User: My target is a flagellar basal-body/hook protein C-terminal domain-containing protein from Rhodanobacteraceae, possibly just one domain of it, and my binder is a nanobody.

Target: MVIDSIFTASRFGLQFERLRLEAASHNIAIANTPSAPGQTARLMHVAVPYAAGFDAAIGASSHGRQAQPALVETDATERKVRDPSDPLADTSGMVSYPKVDMVVEMGTLVEAGRAYEANVRAFNTLRSMSLRALDLGNGS

Starting design: QLQLVESGGGLVQAGGSLRLSCTASGSIGMGGWFRQGPGKEREFVAYIVGPLGIRYYADSVKGRFTISRDNAKNTLYLQMNSLKSEDTAVYYCAAHGSGGSSSGVWGKGTRVTVSS

Predicted complex (target, then binder):
Amino acid sequence: MVIDSIFTASRFGLQFERLRLEAASHNIAIANTPSAPGQTARLMHVAVPYAAGFDAAIGASSHGRQAQPALVETDATERKVRDPSDPLADTSGMVSYPKVDMVVEMGTLVEAGRAYEANVRAFNTLRSMSLRALDLGNGS
Amino acid sequence: QLQLVESGGGLVQAGGSLRLSCTASGSIGMGGWFRQGPGKEREFVAYIVGPLGIRYYADSVKGRFTISRDNAKNTLYLQMNSLKSEDTAVYYCAAHGSGGSSSGVWGKGTRVTVSS
């Protein structure tokens, strides 16, 4: 049913933008937080499985493969700061921090916030339409 | 200044399990565990970072140890399973407080001895 497909798309949009907000908030929070020594610093991003995108492109539907965004960890470049007293300092006295592009991450918060609000409005409109359709069903 | 108190250390047989706790005097932004065996330098064990909790593990403990935290109790946990004699060490908690400008601090350590 067309309404069910629009609900699925609207739920995807809400989920995608919520996860983008969470990922950006996480990355901003760790910008000044040391990485473990000898470990690659990691940031959070949102990914959509290719299989879900392929199924949508060919008009197929695969249960459990609807475009469901997920948080994924990705490697980041690091910056080094001398602080030999820090528990996370290496043998040279250097502490590693993830390189976080604050302009990009803060821009993501603003953009994802605006997109989330738009998806909430779209979802509420669809819910209202579904309630009217339910009222018509009662009358049959 | 953030204060850390470790607990849960002790004597355990090889193949056994032990859970370490690290309770902080305030909010933990990030933290983890290091260990120092006899005659060795202190080495990284596990660390948890950020609101979404990205976890890092040393290769030697991956799959056997699990780090977790309880933000309401300002506590870090290290679940150690399938313990081996080479895991014998003094385990130190290390943490940074919330707020970005806090220097990292060490706990006093808790001793873990794995006997065969």

How does this design sit on the target?

Model: The predictions give it no reliable placement, so its contacts are unknown. All structures and changes in binding discussed here are computed, and none has been checked by experiment. Residues are numbered sequentially along each chain, without an antibody numbering scheme.

User: With the starting design as the current lead, what does P51L do?

Model: Binder Pro51 has no assignable partners, and replacing it with leucine is expected to hurt. The variant also lacks a dependable pose. Proline restricts the backbone, so leucine may loosen a useful loop shape.

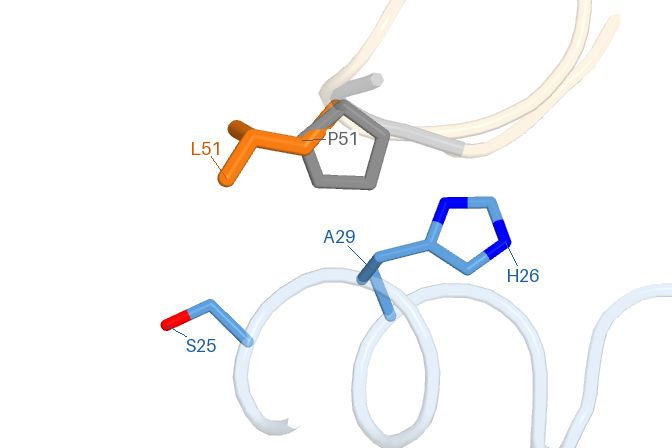
P51L near target Ser25, His26 and Ala29, with the old side chain gray, the new one orange and target residues blue. Throughout, dashed lines are the polar contacts of just the one model drawn; only those that persist from model to model count as bonds in the text.

User: What about L52P, next door?

Model: What binder Leu52 touches in the current lead is unknown. With proline, predicted affinity is lower, and the placement stays uncertain. Losing both the leucine side chain and the backbone NH could matter, but no contacts confirm that.

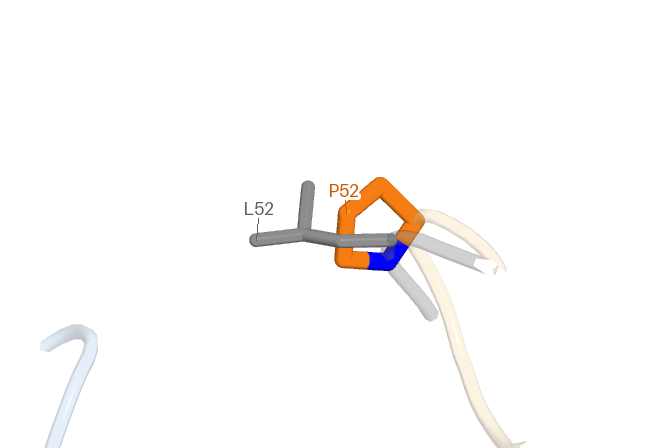
L52P, with the old binder laid onto the new pose and no target residue close enough to draw.

User: And P51S?

Model: This exchanges binder Pro51, its partners still unknown, for a small polar residue. Predicted binding is reduced, again without a trustworthy pose. Since serine and leucine differ so much, the loss of proline's ring may be the shared problem.

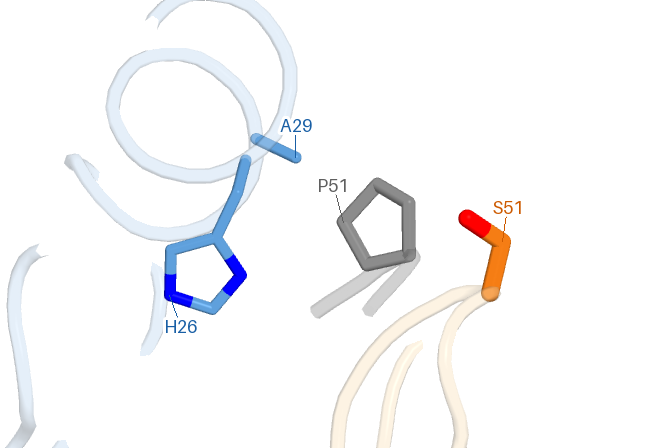
P51S beside target His26 and Ala29.

User: How does H96K fare?

Model: Binder His96, whose contacts cannot be assigned here, becomes a long, positively charged lysine. The predicted effect is negative. This variant cannot be placed reliably either, so contacts offer no explanation.

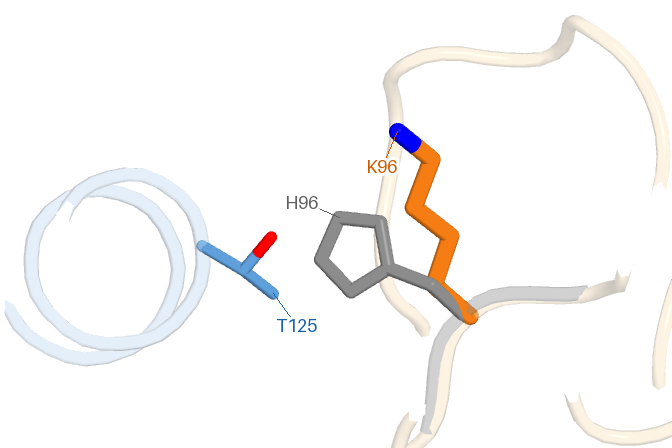
H96K near target Thr125, with the old binder laid onto the new pose.

User: What happens with Y47L?

Model: Binder Tyr47 has no established partners, and leucine in its place is expected to hurt. The pose remains unresolved. A smaller, purely hydrophobic side chain does not seem to be what this position needs.

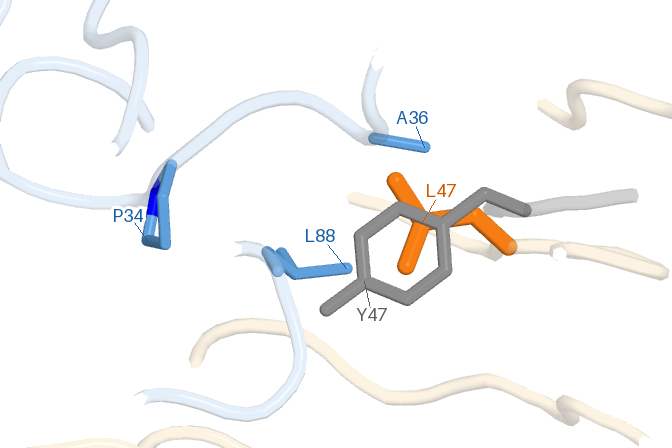
Y47L with target Pro34, Ala36 and Leu88.

User: And Y47Q?

Model: The same binder Tyr47, with no known contacts, becomes glutamine. Predicted binding is greatly improved, and this variant becomes the current lead.

The nanobody now has a credible pose, in which Gln47 rests against target Ser35 and hydrogen-bonds to the backbone of target Ala36. A slim, flexible side chain ending in an amide probably suits the exposed polar groups of this target loop. Leucine's side chain cannot make that bond, and tyrosine holds its hydroxyl at the end of a rigid ring.

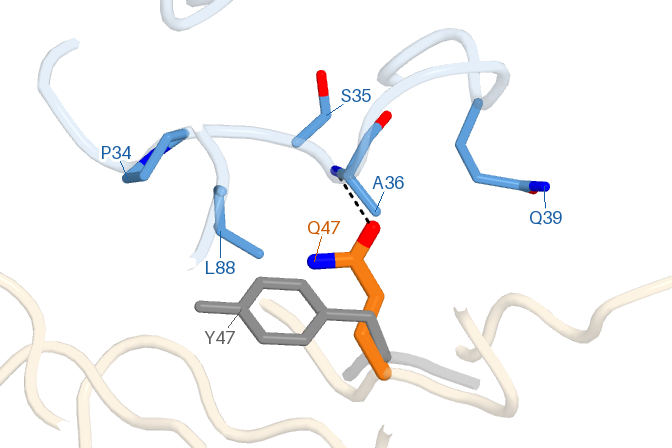
Y47Q with target Pro34, Ser35, Ala36, Gln39 and Leu88.

User: With Y47Q carried forward, what does G104F do?

Model: Binder Gly104 hydrogen-bonds through its backbone to target Asp86. Predicted affinity is far lower with phenylalanine, and the pose is no longer dependable. The ring may crowd the target loop, or the bond may need a backbone shape that glycine adopts more easily.

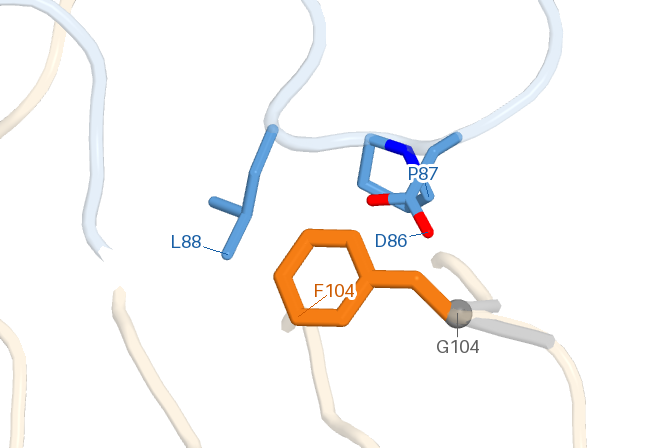
G104F laid onto the earlier design's pose, near target Asp86, Pro87 and Leu88.

User: How about G50E?

Model: Binder Gly50 only grazes His26 and Ile30 on a target helix. The predicted effect of glutamate is strongly negative, and no reliable placement remains. There is probably too little room for a long, charged side chain. A residue with little contact can still matter by being small.

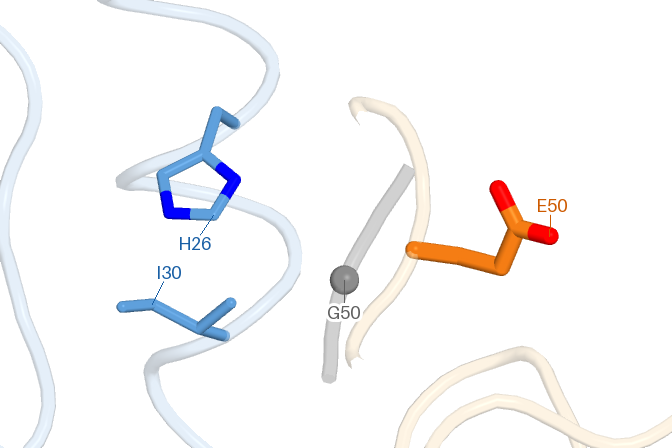
G50E beside target His26 and Ile30.

User: What comes of M30N?

Model: Binder Met30 lies against target Thr33 and Leu88. Asparagine is expected to hurt badly, and the variant's contacts cannot be assigned. Being shorter and polar, it likely cannot replace methionine's flexible, hydrophobic reach toward the target leucine.

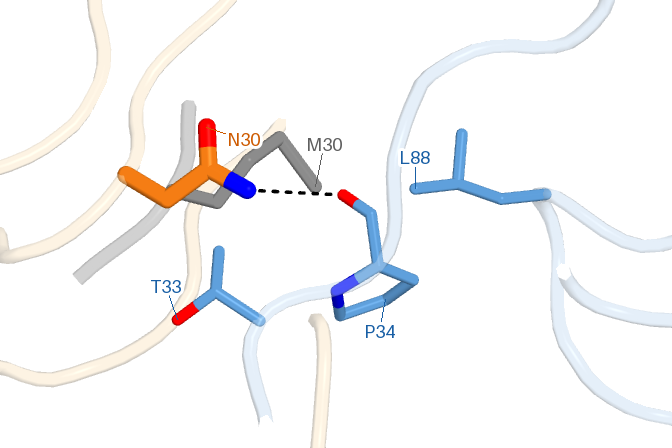
M30N with target Thr33, Pro34 and Leu88.

User: What does P51N do in the current lead?

Model: Here binder Pro51 sits against target His26 and Ala29. Predicted binding is sharply reduced with asparagine, and the pose becomes uncertain. Together with the leucine and serine variants of the starting design, this suggests that a compact, nonpolar ring both fits the helix surface and holds the binder loop in shape.

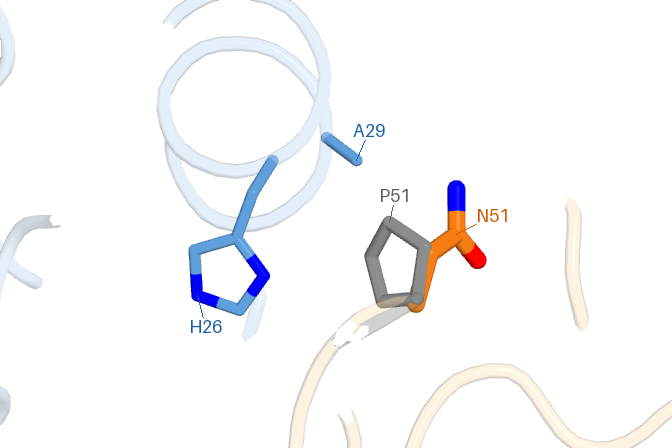
P51N laid onto the earlier design's pose, beside target His26 and Ala29.

User: And A94S?

Model: Binder Ala94 packs against target Pro87. With serine, predicted affinity is lower. Ser94 only brushes that proline, so the added hydroxyl probably makes it a poorer match for the nonpolar ring than alanine's plain methyl group.

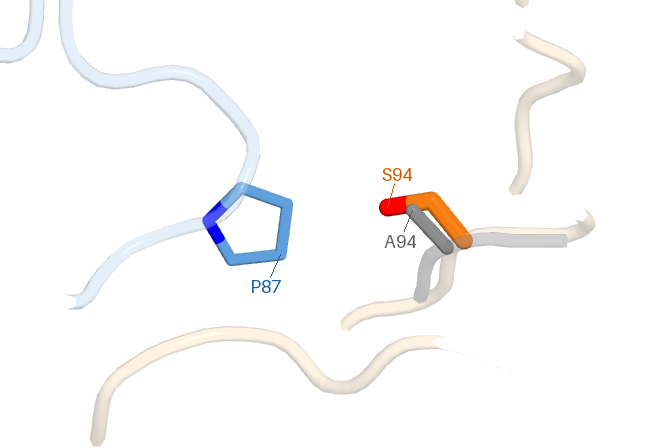
A94S next to target Pro87.

User: How does L52Y compare?

Model: Binder Leu52 nestles against target His26, Met44 and Leu71, and its backbone hydrogen-bonds to that histidine. Tyrosine has a large negative predicted effect, leaving no trustworthy pose. Its longer, flat ring and polar tip may not fit where the target's helix meets its strands.

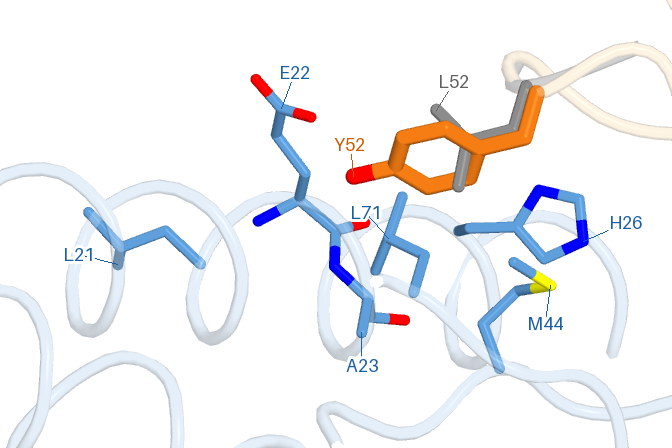
L52Y laid onto the earlier design's pose, among target Leu21, Glu22, Ala23, His26, Met44 and Leu71.

User: What about Q47W?

Model: Binder Gln47 touches target Ser35 and bonds to the backbone of target Ala36. Predicted affinity is much lower with tryptophan, and the nanobody cannot be placed with confidence. The bulky ring system probably cannot reproduce the amide's bonding geometry, which agrees with glutamine also outranking tyrosine and leucine here.

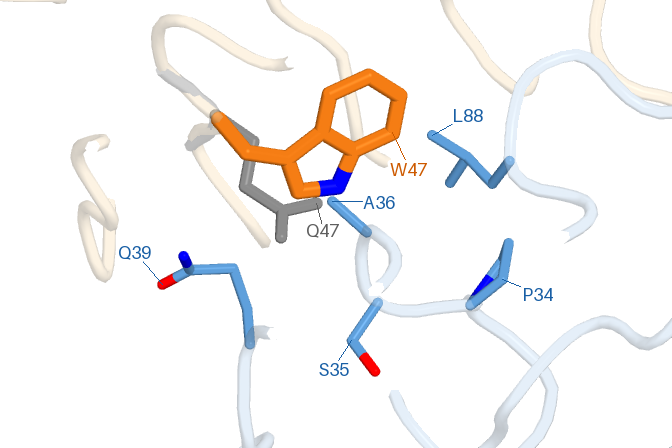
Q47W laid onto the earlier design's pose, with target Pro34, Ser35, Ala36, Gln39 and Leu88.

User: What happens with Y56Q?

Model: Binder Tyr56 lies across target Gln39, Ala41 and Arg42, and hydrogen-bonds to that arginine's backbone. Glutamine is expected to help, so the current lead now carries Y47Q/Y56Q.

Gln56 keeps contact with target Arg42 but bonds to the backbone of target Thr40. Elsewhere, binder Phe34 now meets target Ala36, and binder Gln47 gains a hydrogen bond to target Ser35 and packing against target Gln39. In exchange, binder Met30, Val49 and Leu52 lose touch with target Thr33, Ile30 and Leu71, respectively. The slimmer side chain may let the nanobody settle closer to the target loop running from Ser35 to Thr40.

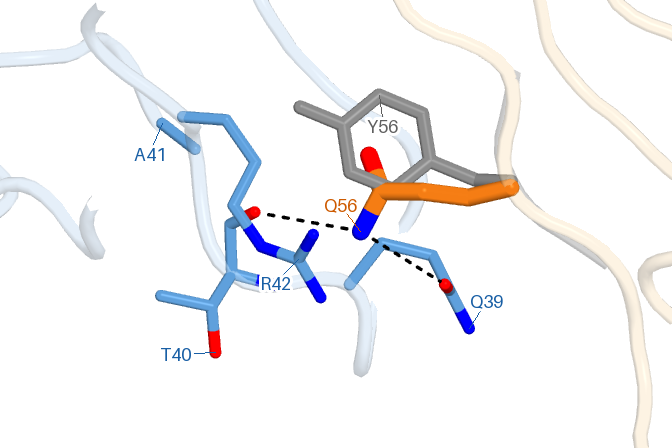
Y56Q with target Gln39, Thr40, Ala41 and Arg42.

User: And L52S on that background?

Model: Binder Leu52 now contacts target Glu22, His26 and Met44, and still has its backbone bond to the histidine. With serine, predicted binding is greatly reduced.

Ser52 keeps that bond and still touches target His26 and Met44, but no longer reaches Glu22. Farther away, target Asp86 loses its packing with binder His96 and its hydrogen bond to the backbone of binder Gly104. Leucine's bulk may therefore help seat the whole nanobody. With proline and tyrosine also disfavored, the position seems to need a medium-sized, branched hydrophobic side chain.

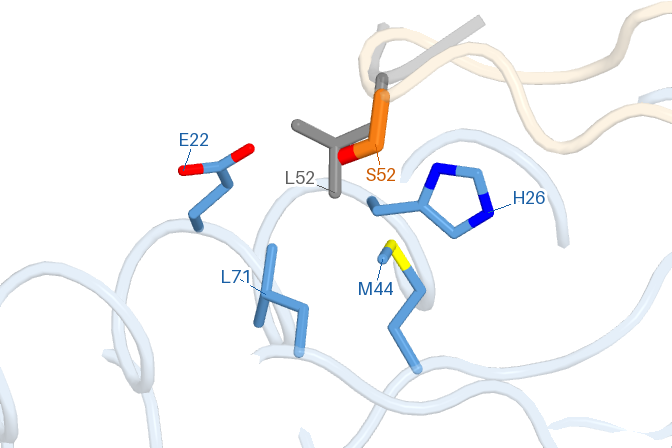
L52S among target Glu22, His26, Met44 and Leu71.

User: Which design ranks highest overall?

Model: The Y47Q/Y56Q variant does. Its predicted affinity is far higher than the starting design's, although the modelled interface is only moderately confident.

Final design: QLQLVESGGGLVQAGGSLRLSCTASGSIGMGGWFRQGPGKEREFVAQIVGPLGIRQYADSVKGRFTISRDNAKNTLYLQMNSLKSEDTAVYYCAAHGSGGSSSGVWGKGTRVTVSS

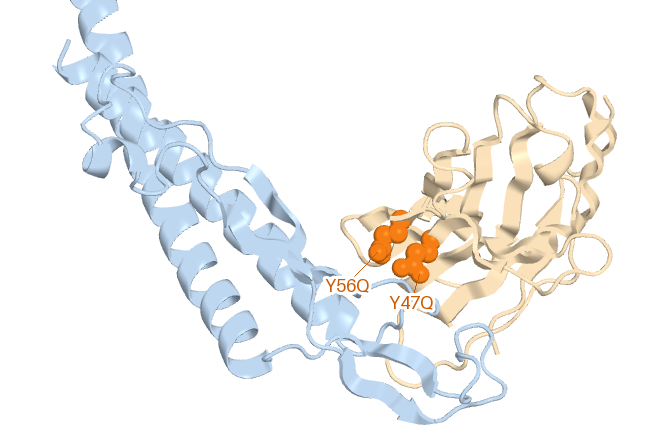
The whole final complex, with the target pale blue, the binder pale orange and the side chains from Y47Q/Y56Q as orange spheres.

User: What does this target want from a binder?

Model: The predictions favor matching the chemistry of three neighboring patches. Along the target loop from Ser35 to Thr40, they favor glutamine at binder positions 47 and 56, where flexible amides can bond to the target backbone. Binder Phe34 and Phe44 add packing around target Ala36.

At the target helix around His26 and the adjacent strands, they favor a close fit: tiny Gly50, rigid Pro51 and branched, hydrophobic Leu52 on the binder. Binder Ile54 also packs there, though no variant tests it.

At the target loop from Asp86 to Leu88, they favor nonpolar contact, with binder Met30 against target Leu88 and binder Ala94 and the untested Trp106 against target Pro87. Binder His96 and the backbone of Gly104 supply hydrogen bonds to target Asp86.

On the binder, the predictions argue against large side chains replacing Gly50 or Gly104, polar replacements for Met30, Leu52 or Ala94, and giving up Pro51. They also disfavor proline or tyrosine at 52, lysine at 96, and leucine or large aromatic rings at 47.